# Designing an antibody Fv against the acetolactate synthase small subunit

Target, the bacterial acetolactate synthase small subunit: MIQRKLTLVMENKPGALARVVGLFHQRGYNIDSLHVDPIEDFGPFRFIEDELGIKFQVGEVSRLTIRTTVGDKLMRQILRQINKLIEVIAVSDEESTYLKGILRNENLL

Starting Fv, with VH and VL each numbered sequentially: VH: QVQLKQSGPGLVQPSQSLSITCTVSGFSLTSNRIHWVRQSPGKGLEWLGVIRLTGRPSYNTPFTSRLSINKDNSKSQVFFKMNSLQSNDTAIYYCARSPFEEPGVLDYWGQGTLVTVSA VL: DILLTQSPVILSVSPGERVSFSCRASQSVSKYLHWYQQRTNGSPRLLIKYATTLVSGIPSRFSGSGSGTDFTLSINSVESEDIADYYCQQSEEYPLTFGAGTKLELK

The predicted pose of the binder on its target:
């Protein structure tokens, strides 16, 4: 088992963080670390704004970083479930990035 | 190898429509944008529009009423159509790729299609 | 729309000389300014992205500088294959806009 890093861009809505953490809890996955930062510099996220036709405002979105130790099969299941959460705009696992159901074979976060 | 190959007519009569197909290889249209830019002696390089991975286009304002950009992901083709051409639409028309992560950076260009609108 | 003004219109230099191309934006484009080379009968070729980042495969004699409204492309020792037109382009906002270009020629 190898430690994996997940990076999420998510809306600051009530319960959004709890839903993400709940997926790990319900599956019995250990969270090695969790960090949440409000996004205030949108330069690195211009590709998200452009593709979705939106403009982020300060306070609307945060970057969530999760480190966890899981196998590849379970990681793919976690990613698919996270990507279905309405508050999650993008998620990356160091190899791939999902953006509102669009998969890239590239870490963009 | 990233390539963009353009086809379409070179001589167009006034008031006719222009259609250019940009066929891409070495990358997927589901992960890259295609922009259209024309080049003329009078206006230089002029951005016309973009089609995004989702198929949502944006057009430069002067062209909104007469420009249509569409694509077929499975055929790796982007279709450029512009109606009601006049002589000042004579230009070289290019398709160009913008990587998903770098909006508006045009890293690979087609060979260009010279379009001459006869007087 | 953001206007990009390039100067001069023509640069005439001898081989081996250093040359600089100017691009001025009508409003800040931050770092979202890119440089292209276009040789006769060729398509534009991306040289520099984000004002200063040299694109893979571009010779190291090319460099870019600036941010905000004032940008410079430099060639530290001009070679004959550098004879071309050079354009700046901004991606801060749509519509994307280009400068009118600077022609590089050899004396």
């Amino acid at each position: 088992m190898i430690q994996r890093k997940l990076t999420l861009v998510m809306e600051n809505k009530p319960g959004a963080l709890a839903r993400v953490v709940g997926l790990f809890h319900q599956r019995g996955y250990n969270i090695d670390s969790l960090h949440v930062d409000p996004i205030e510099d949108f330069g690195p996220f211009r590709f998200i704004e452009d593709e979705l036709g939106i403009k982020f405002q300060v306070g609307e979105v945060s970057r969530l970083t999760i480190r966890t130790t899981v196998g590849d099969k379970l990681m793919r299941q976690i990613l698919r479930q996270i990507n279905k959460l309405i508050e999650v705009i993008a998620v990356s696992d160091e190899e791939s990035t999902y953006l509102k159901g669009i998969l890239r074979n590239e870490n963009l976060l | 190898q990233v390539q963009l190959k353009q086809s379409g007519p070179g001589l167009v009569q006034p008031s006719q429509s222009l259609s250019i197909t940009c066929t891409v290889s070495g990358f997927s249209l589901t992960s890259n944008r295609i922009h259209w830019v024309r080049q003329s002696p009078g206006k230089g390089l002029e951005w016309l529009g973009v089609i995004r991975l989702t198929g949502r286009p944006s057009y430069n304002t002067p062209f909104t009423s007469r420009l249509s950009i569409n694509k077929d992901n499975s055929k790796s083709q982007v279709f450029f159509k512009m109606n009601s051409l006049q002589s000042n639409d004579t230009a070289i028309y290019y398709c160009a790729r913008s990587p998903f992560e770098e909006p508006g950076v045009l890293d690979y260009w087609g060979q260009g299609t010279l379009v001459t609108v006869s007087a | 729309d953001i206007l990009l003004t390039q100067s001069p219109v023509i640069l005439s230099v001898s081989p081996g000389e250093r040359v600089s191309f100017s691009c001025r934006a009508s409003q800040s484009v931050s770092k979202y300014l890119h440089w292209y080379q276009q040789r006769t009968n060729g398509s534009p070729r991306l040289l520099i992205k984000y004002a200063t980042t040299l694109v893979s495969g571009i010779p190291s004699r090319f460099s870019g500088s600036g941010s905000g409204t004032d940008f410079t492309l430099s060639i530290n020792s001009v070679e004959s294959e550098d004879i071309a037109d050079y354009y700046c382009q901004q991606s801060e906002e749509y519509p994307l806009t280009f400068g009118a270009g600077t022609k590089l020629e050899l004396k």

All structures and binding outcomes here come from computational prediction, not from measurement.

## The VH loops and VL position 91

Trial 1 combines VH L53K and F100L. The predicted bottom line is poorer binding. In the starting design, our first incumbent, VH Leu53 rests against target Glu51, while VH Phe100 touches target Phe47, Glu51, Leu99, Arg104 and Leu108. The variant has no reliable pose, and neither mutation can be singled out.

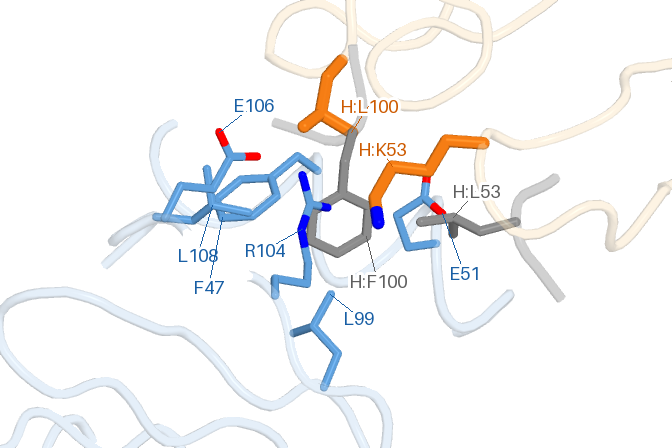
VH F100L and L53K near target Phe47, Glu51 and Arg104, with old side chains gray, new ones orange and target residues blue. These views use one predicted model apiece and draw its polar contacts as dashes; some don't hold up in repeat predictions, and the text doesn't count them.

In trial 2, VH R56L and P103Y with VL S91L appear detrimental to predicted binding. In the incumbent, VH Arg56 hydrogen-bonds to the backbone of target Asp50, VH Pro103 lies against target Arg46, Phe47 and Asp50, and VL Ser91 makes a backbone hydrogen bond to target Arg46. All three sit at the same target helix, but without a dependable pose the cause stays open.

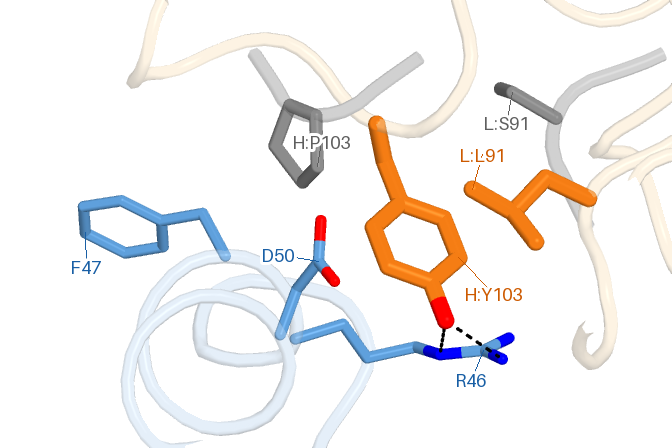
VH P103Y and VL S91L beside target Arg46, Phe47 and Asp50.

Trial 3 makes VL S91T alone, and the variant is predicted to be a worse binder than the incumbent. No convincing pose emerges. Threonine keeps the hydroxyl and adds only a methyl group, so this CDR-L3 site beside target Arg46 may have little spare room.

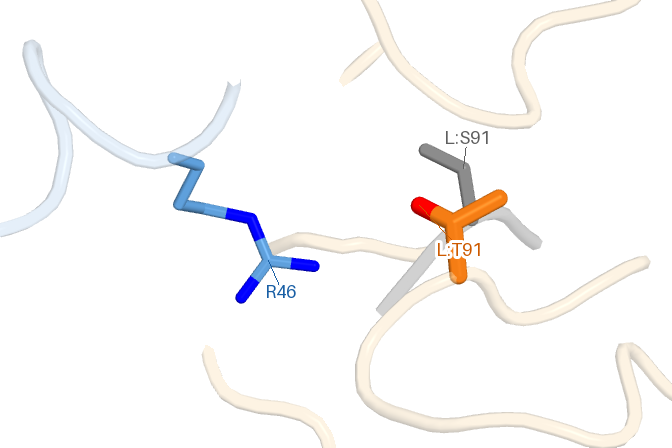
VL S91T beside target Arg46.

In trial 4, the VH E101L variant is expected to bind more avidly than the incumbent. Glu101, in CDR-H3, puts a negative charge close to target Glu106, whereas leucine nestles against target Phe47 and Leu108. Exchanging repulsion for hydrophobic contact probably explains the gain. Elsewhere, VH Ser31 and Arg56 gain hydrogen bonds to target Arg104 and Leu52, respectively, while VH Arg52 loses its salt bridge to target Asp50. E101L is carried forward.

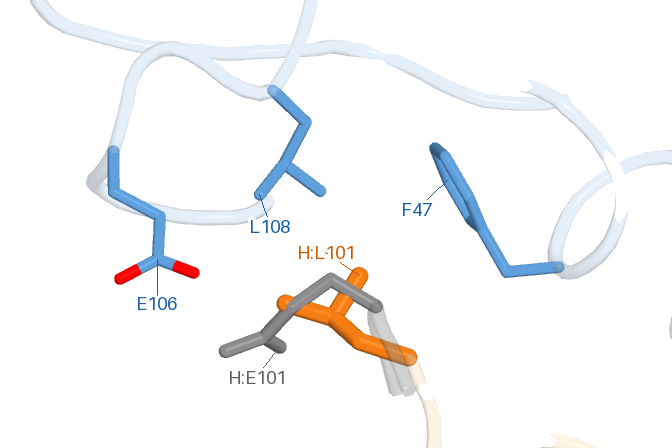
VH E101L with target Phe47, Glu106 and Leu108.

Trial 5 tries VL S91H, which according to the prediction binds worse than the incumbent. The backbone hydrogen bond to target Arg46 survives, and the VH Arg52 salt bridge returns. However, VH Thr30 and Ser31 lose their hydrogen bonds to target Arg104, and VH Leu101 leaves target Leu108. As with threonine, extra bulk may be unsettling the fit.

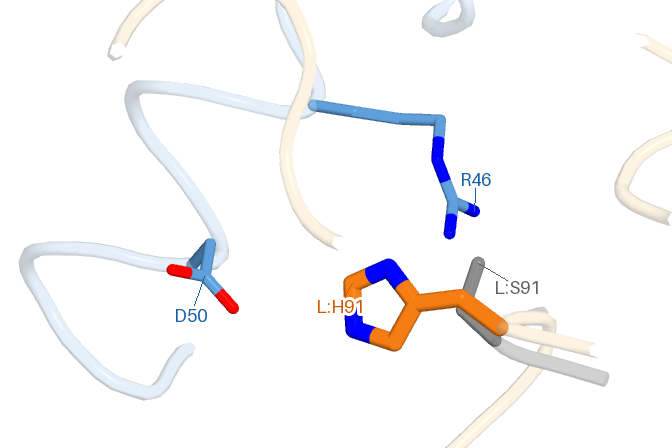
VL S91H near target Arg46 and Asp50.

In trial 6, VH F100P yields a binder predicted to be roughly equivalent to the incumbent, and is not kept. Phenylalanine touches target Phe47, Glu51 and Leu108; proline reaches only Leu108. VH Arg33 and Arg52 gain salt bridges to target Glu51 and Asp50, respectively, while the new Ser31 and Arg56 hydrogen bonds from trial 4 disappear. Gains and losses seem to cancel.

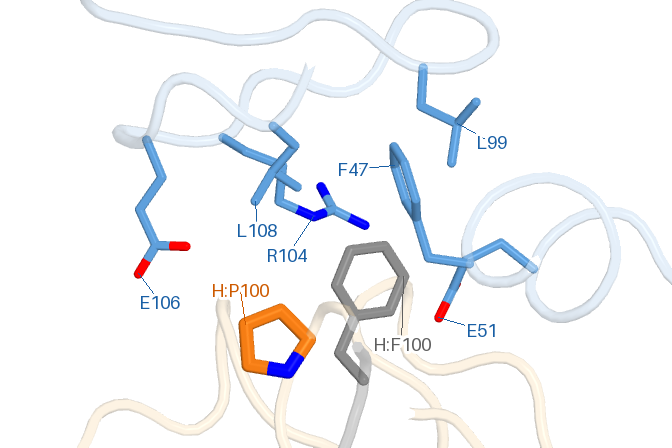
VH F100P among target Phe47, Glu51, Leu99, Arg104 and Leu108.

## Around target Arg46, Asp50 and Glu51

Trial 7 combines VH L53F and T54V with VL S91T. The predicted bottom line is much poorer binding. In the incumbent's CDR-H2, Leu53 only grazes target Glu51 and Arg104, while Thr54 hydrogen-bonds to target Glu51 and touches Ile102. The variant cannot be placed reliably. S91T is a suspect, given trial 3, but is not isolated here.

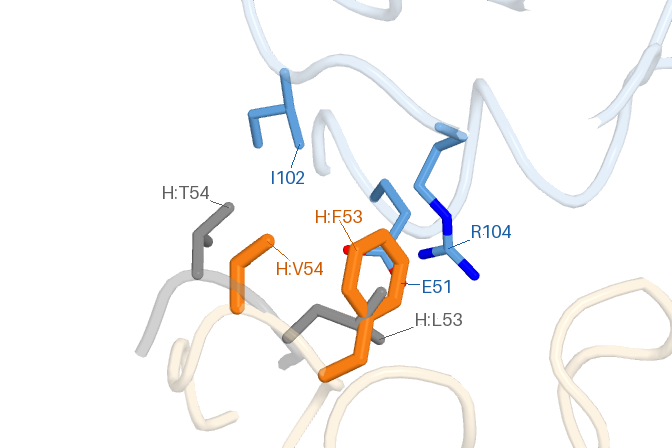
VH T54V and L53F near target Glu51, Ile102 and Arg104.

In trial 8, VL Y32H appears highly detrimental to predicted binding, leaving no trustworthy pose. Tyr32, in CDR-L1, lies against target Arg46. A tyrosine ring offers arginine a broad, electron-rich face, which the smaller histidine may fail to replace.

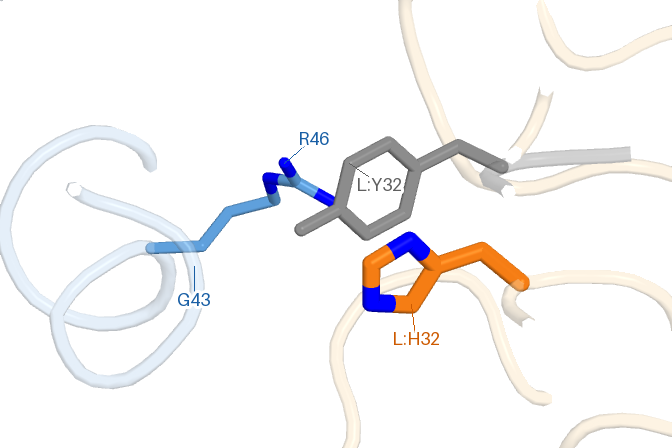
VL Y32H with target Gly43 and Arg46.

In trial 9, the VH R33F variant is predicted to be a far worse binder than the incumbent. Arg33, in CDR-H1, contacts target Asp50 and forms a salt bridge with it. The variant's pose is unresolved, but phenylalanine cannot pair with a carboxylate this way, so the lost charge is a likely cause.

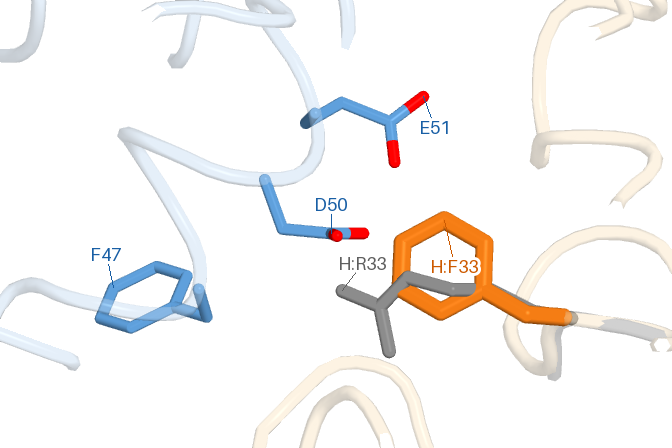
VH R33F, laid onto the earlier design's pose, near target Phe47, Asp50 and Glu51.

In trial 10, the VH R52P variant is expected to bind far less avidly than the incumbent, and its position on the target is uncertain. Arg52 hydrogen-bonds to the backbone of target Asp50 and leans on Glu51. Proline has no hydrogen-bond donor or charge, and may also distort CDR-H2.

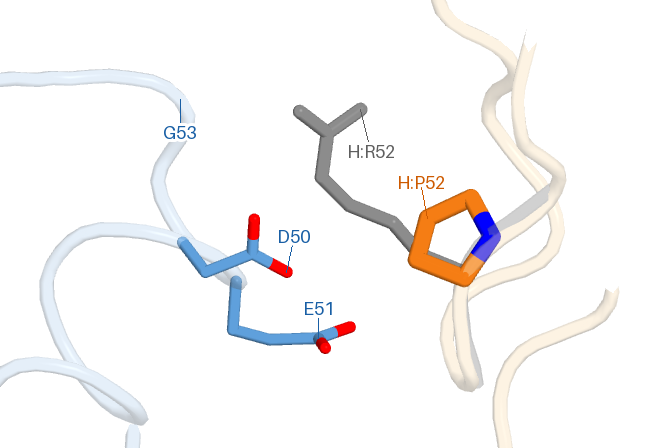
VH R52P, laid onto the earlier design's pose, near target Asp50, Glu51 and Gly53.

## CDR-H2 and its neighbors

Trial 11 pairs VH L53F with F100P. According to the prediction, the variant binds about as well as the incumbent, which stays. Phe53 settles against target Glu51 and Arg104, which leucine hardly reaches, and Pro100 reproduces the salt bridges of trial 6. The added contact brings no evident gain.

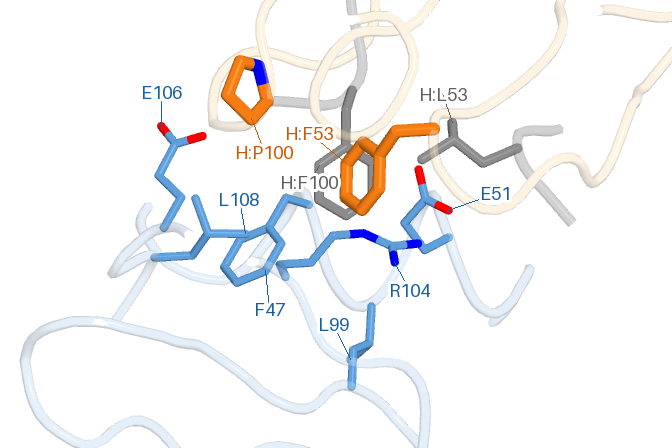
VH F100P and L53F near target Phe47, Glu51, Arg104 and Leu108.

In trial 12, VH L53F, T54V and F100P together yield a tighter predicted binder. Valine gives up threonine's side-chain hydrogen bond to target Glu51 and its contact with Ile102, but keeps the backbone bond and lies against target Glu51 and Leu99. Phe53 now also reaches target Leu99 and makes backbone hydrogen bonds to Glu51 and Arg104. Pro100 touches target Leu108, both salt bridges appear again, and VH Ser31 switches from target Arg104 to Glu106.

Only T54V separates this variant from trial 11, so valine seems to tip the balance in this background, perhaps by seating the loop more snugly. Trial 7 shows that it is no guarantee in other company. All three mutations are carried forward.

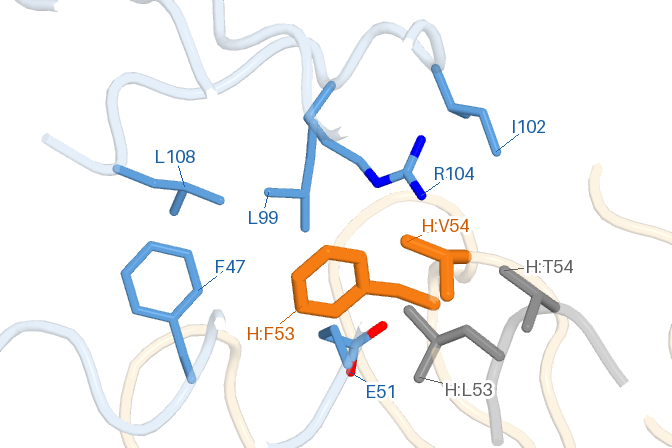
VH L53F and T54V near target Glu51, Leu99, Ile102 and Arg104.

Trial 13 combines VH R52E and R56Q. The predicted bottom line is much poorer binding, with no credible pose. Both arginines donate hydrogen bonds to the target backbone at Asp50, and Arg52 also pairs with its carboxylate. Removing their charges and adding an acid plausibly clashes with this acidic patch, though each mutation's share is unknown.

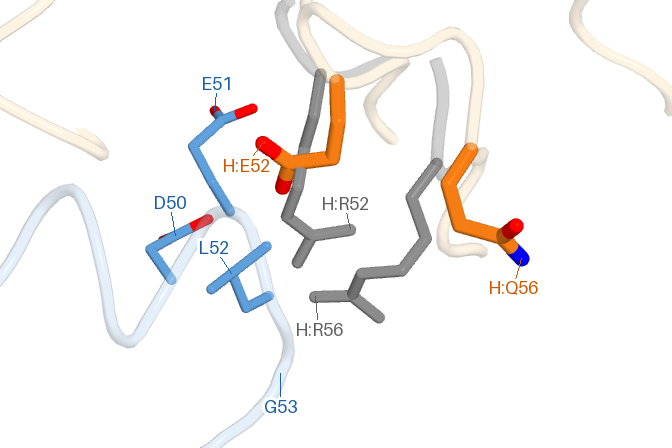
VH R56Q and R52E, laid onto the earlier design's pose, along target Asp50, Glu51, Leu52 and Gly53.

In trial 14, VH F53Y with L101I appears highly detrimental to predicted binding. In the incumbent, VH Phe53 fits among target Glu51, Leu99 and Arg104, and VH Leu101 meets target Phe47 and Leu108. An added hydroxyl or a shifted branch could upset either fit, but the variant offers no firm pose to show which.

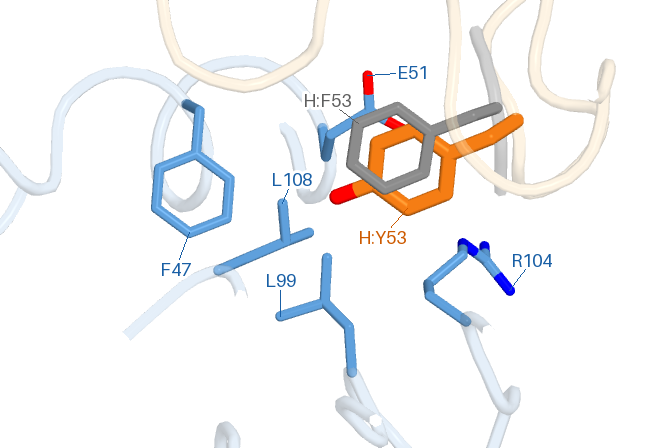
VH F53Y, laid onto the earlier design's pose, near target Glu51, Leu99 and Arg104.

In trial 15, the variant with VH S31T and P57K is predicted to be a better binder than the incumbent. Thr31 keeps serine's hydrogen bond to target Glu106 and adds close contact with Arg104 and Glu106. VH position 57 makes no steady target contact as either proline or lysine. Elsewhere, VH Arg56 gains contact with target Leu52, and VL Glu92 salt-bridges target Arg46. Threonine may help directly and lysine indirectly, but they are not tested apart. Both are kept.

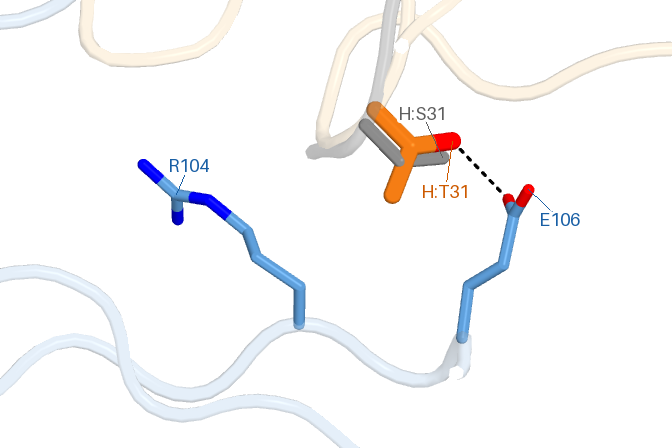
VH S31T with target Arg104 and Glu106.

## What the target wants

The best design overall carries VH S31T, L53F, T54V, P57K, F100P and E101L. It is predicted to bind far better than the start, with moderate confidence in the modelled interface.

Final Fv: VH: QVQLKQSGPGLVQPSQSLSITCTVSGFSLTTNRIHWVRQSPGKGLEWLGVIRFVGRKSYNTPFTSRLSINKDNSKSQVFFKMNSLQSNDTAIYYCARSPPLEPGVLDYWGQGTLVTVSA VL: DILLTQSPVILSVSPGERVSFSCRASQSVSKYLHWYQQRTNGSPRLLIKYATTLVSGIPSRFSGSGSGTDFTLSINSVESEDIADYYCQQSEEYPLTFGAGTKLELK

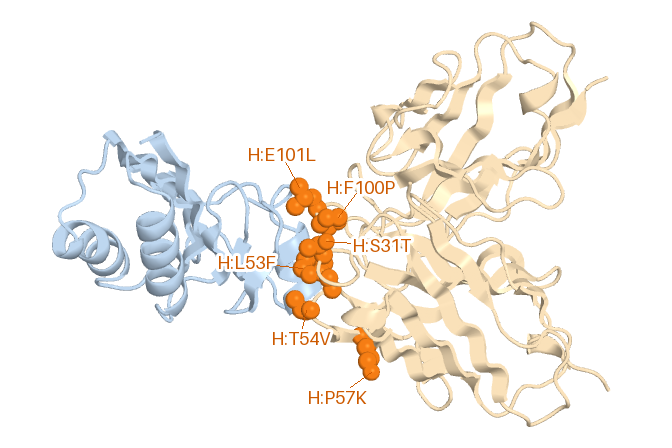
The whole final complex, with the target pale blue, the binder pale orange and side chains that differ from the start as orange spheres.

The predictions favor arginines at VH 33, 52 and 56 facing target Asp50 and Glu51, with VL Tyr94 also hydrogen-bonding to Asp50. Around target Arg46, they favor aromatic VL Tyr32 and small VL Ser91, accompanied by acidic VL Glu92 and by VH Pro103.

Toward target Phe47, Leu99 and Leu108, they favor nonpolar side chains: leucine at VH 101, and Phe53, Val54 and Pro100 as a set. At target Arg104 and Glu106, VH Thr30 and Thr31 supply hydrogen bonds.

The predictions argue against an acid at VH 101, removing positive charge opposite the acidic patch, enlarging VL Ser91, and replacing VL Tyr32 with histidine. They also caution that even conservative changes, such as VH F53Y with L101I, can be costly.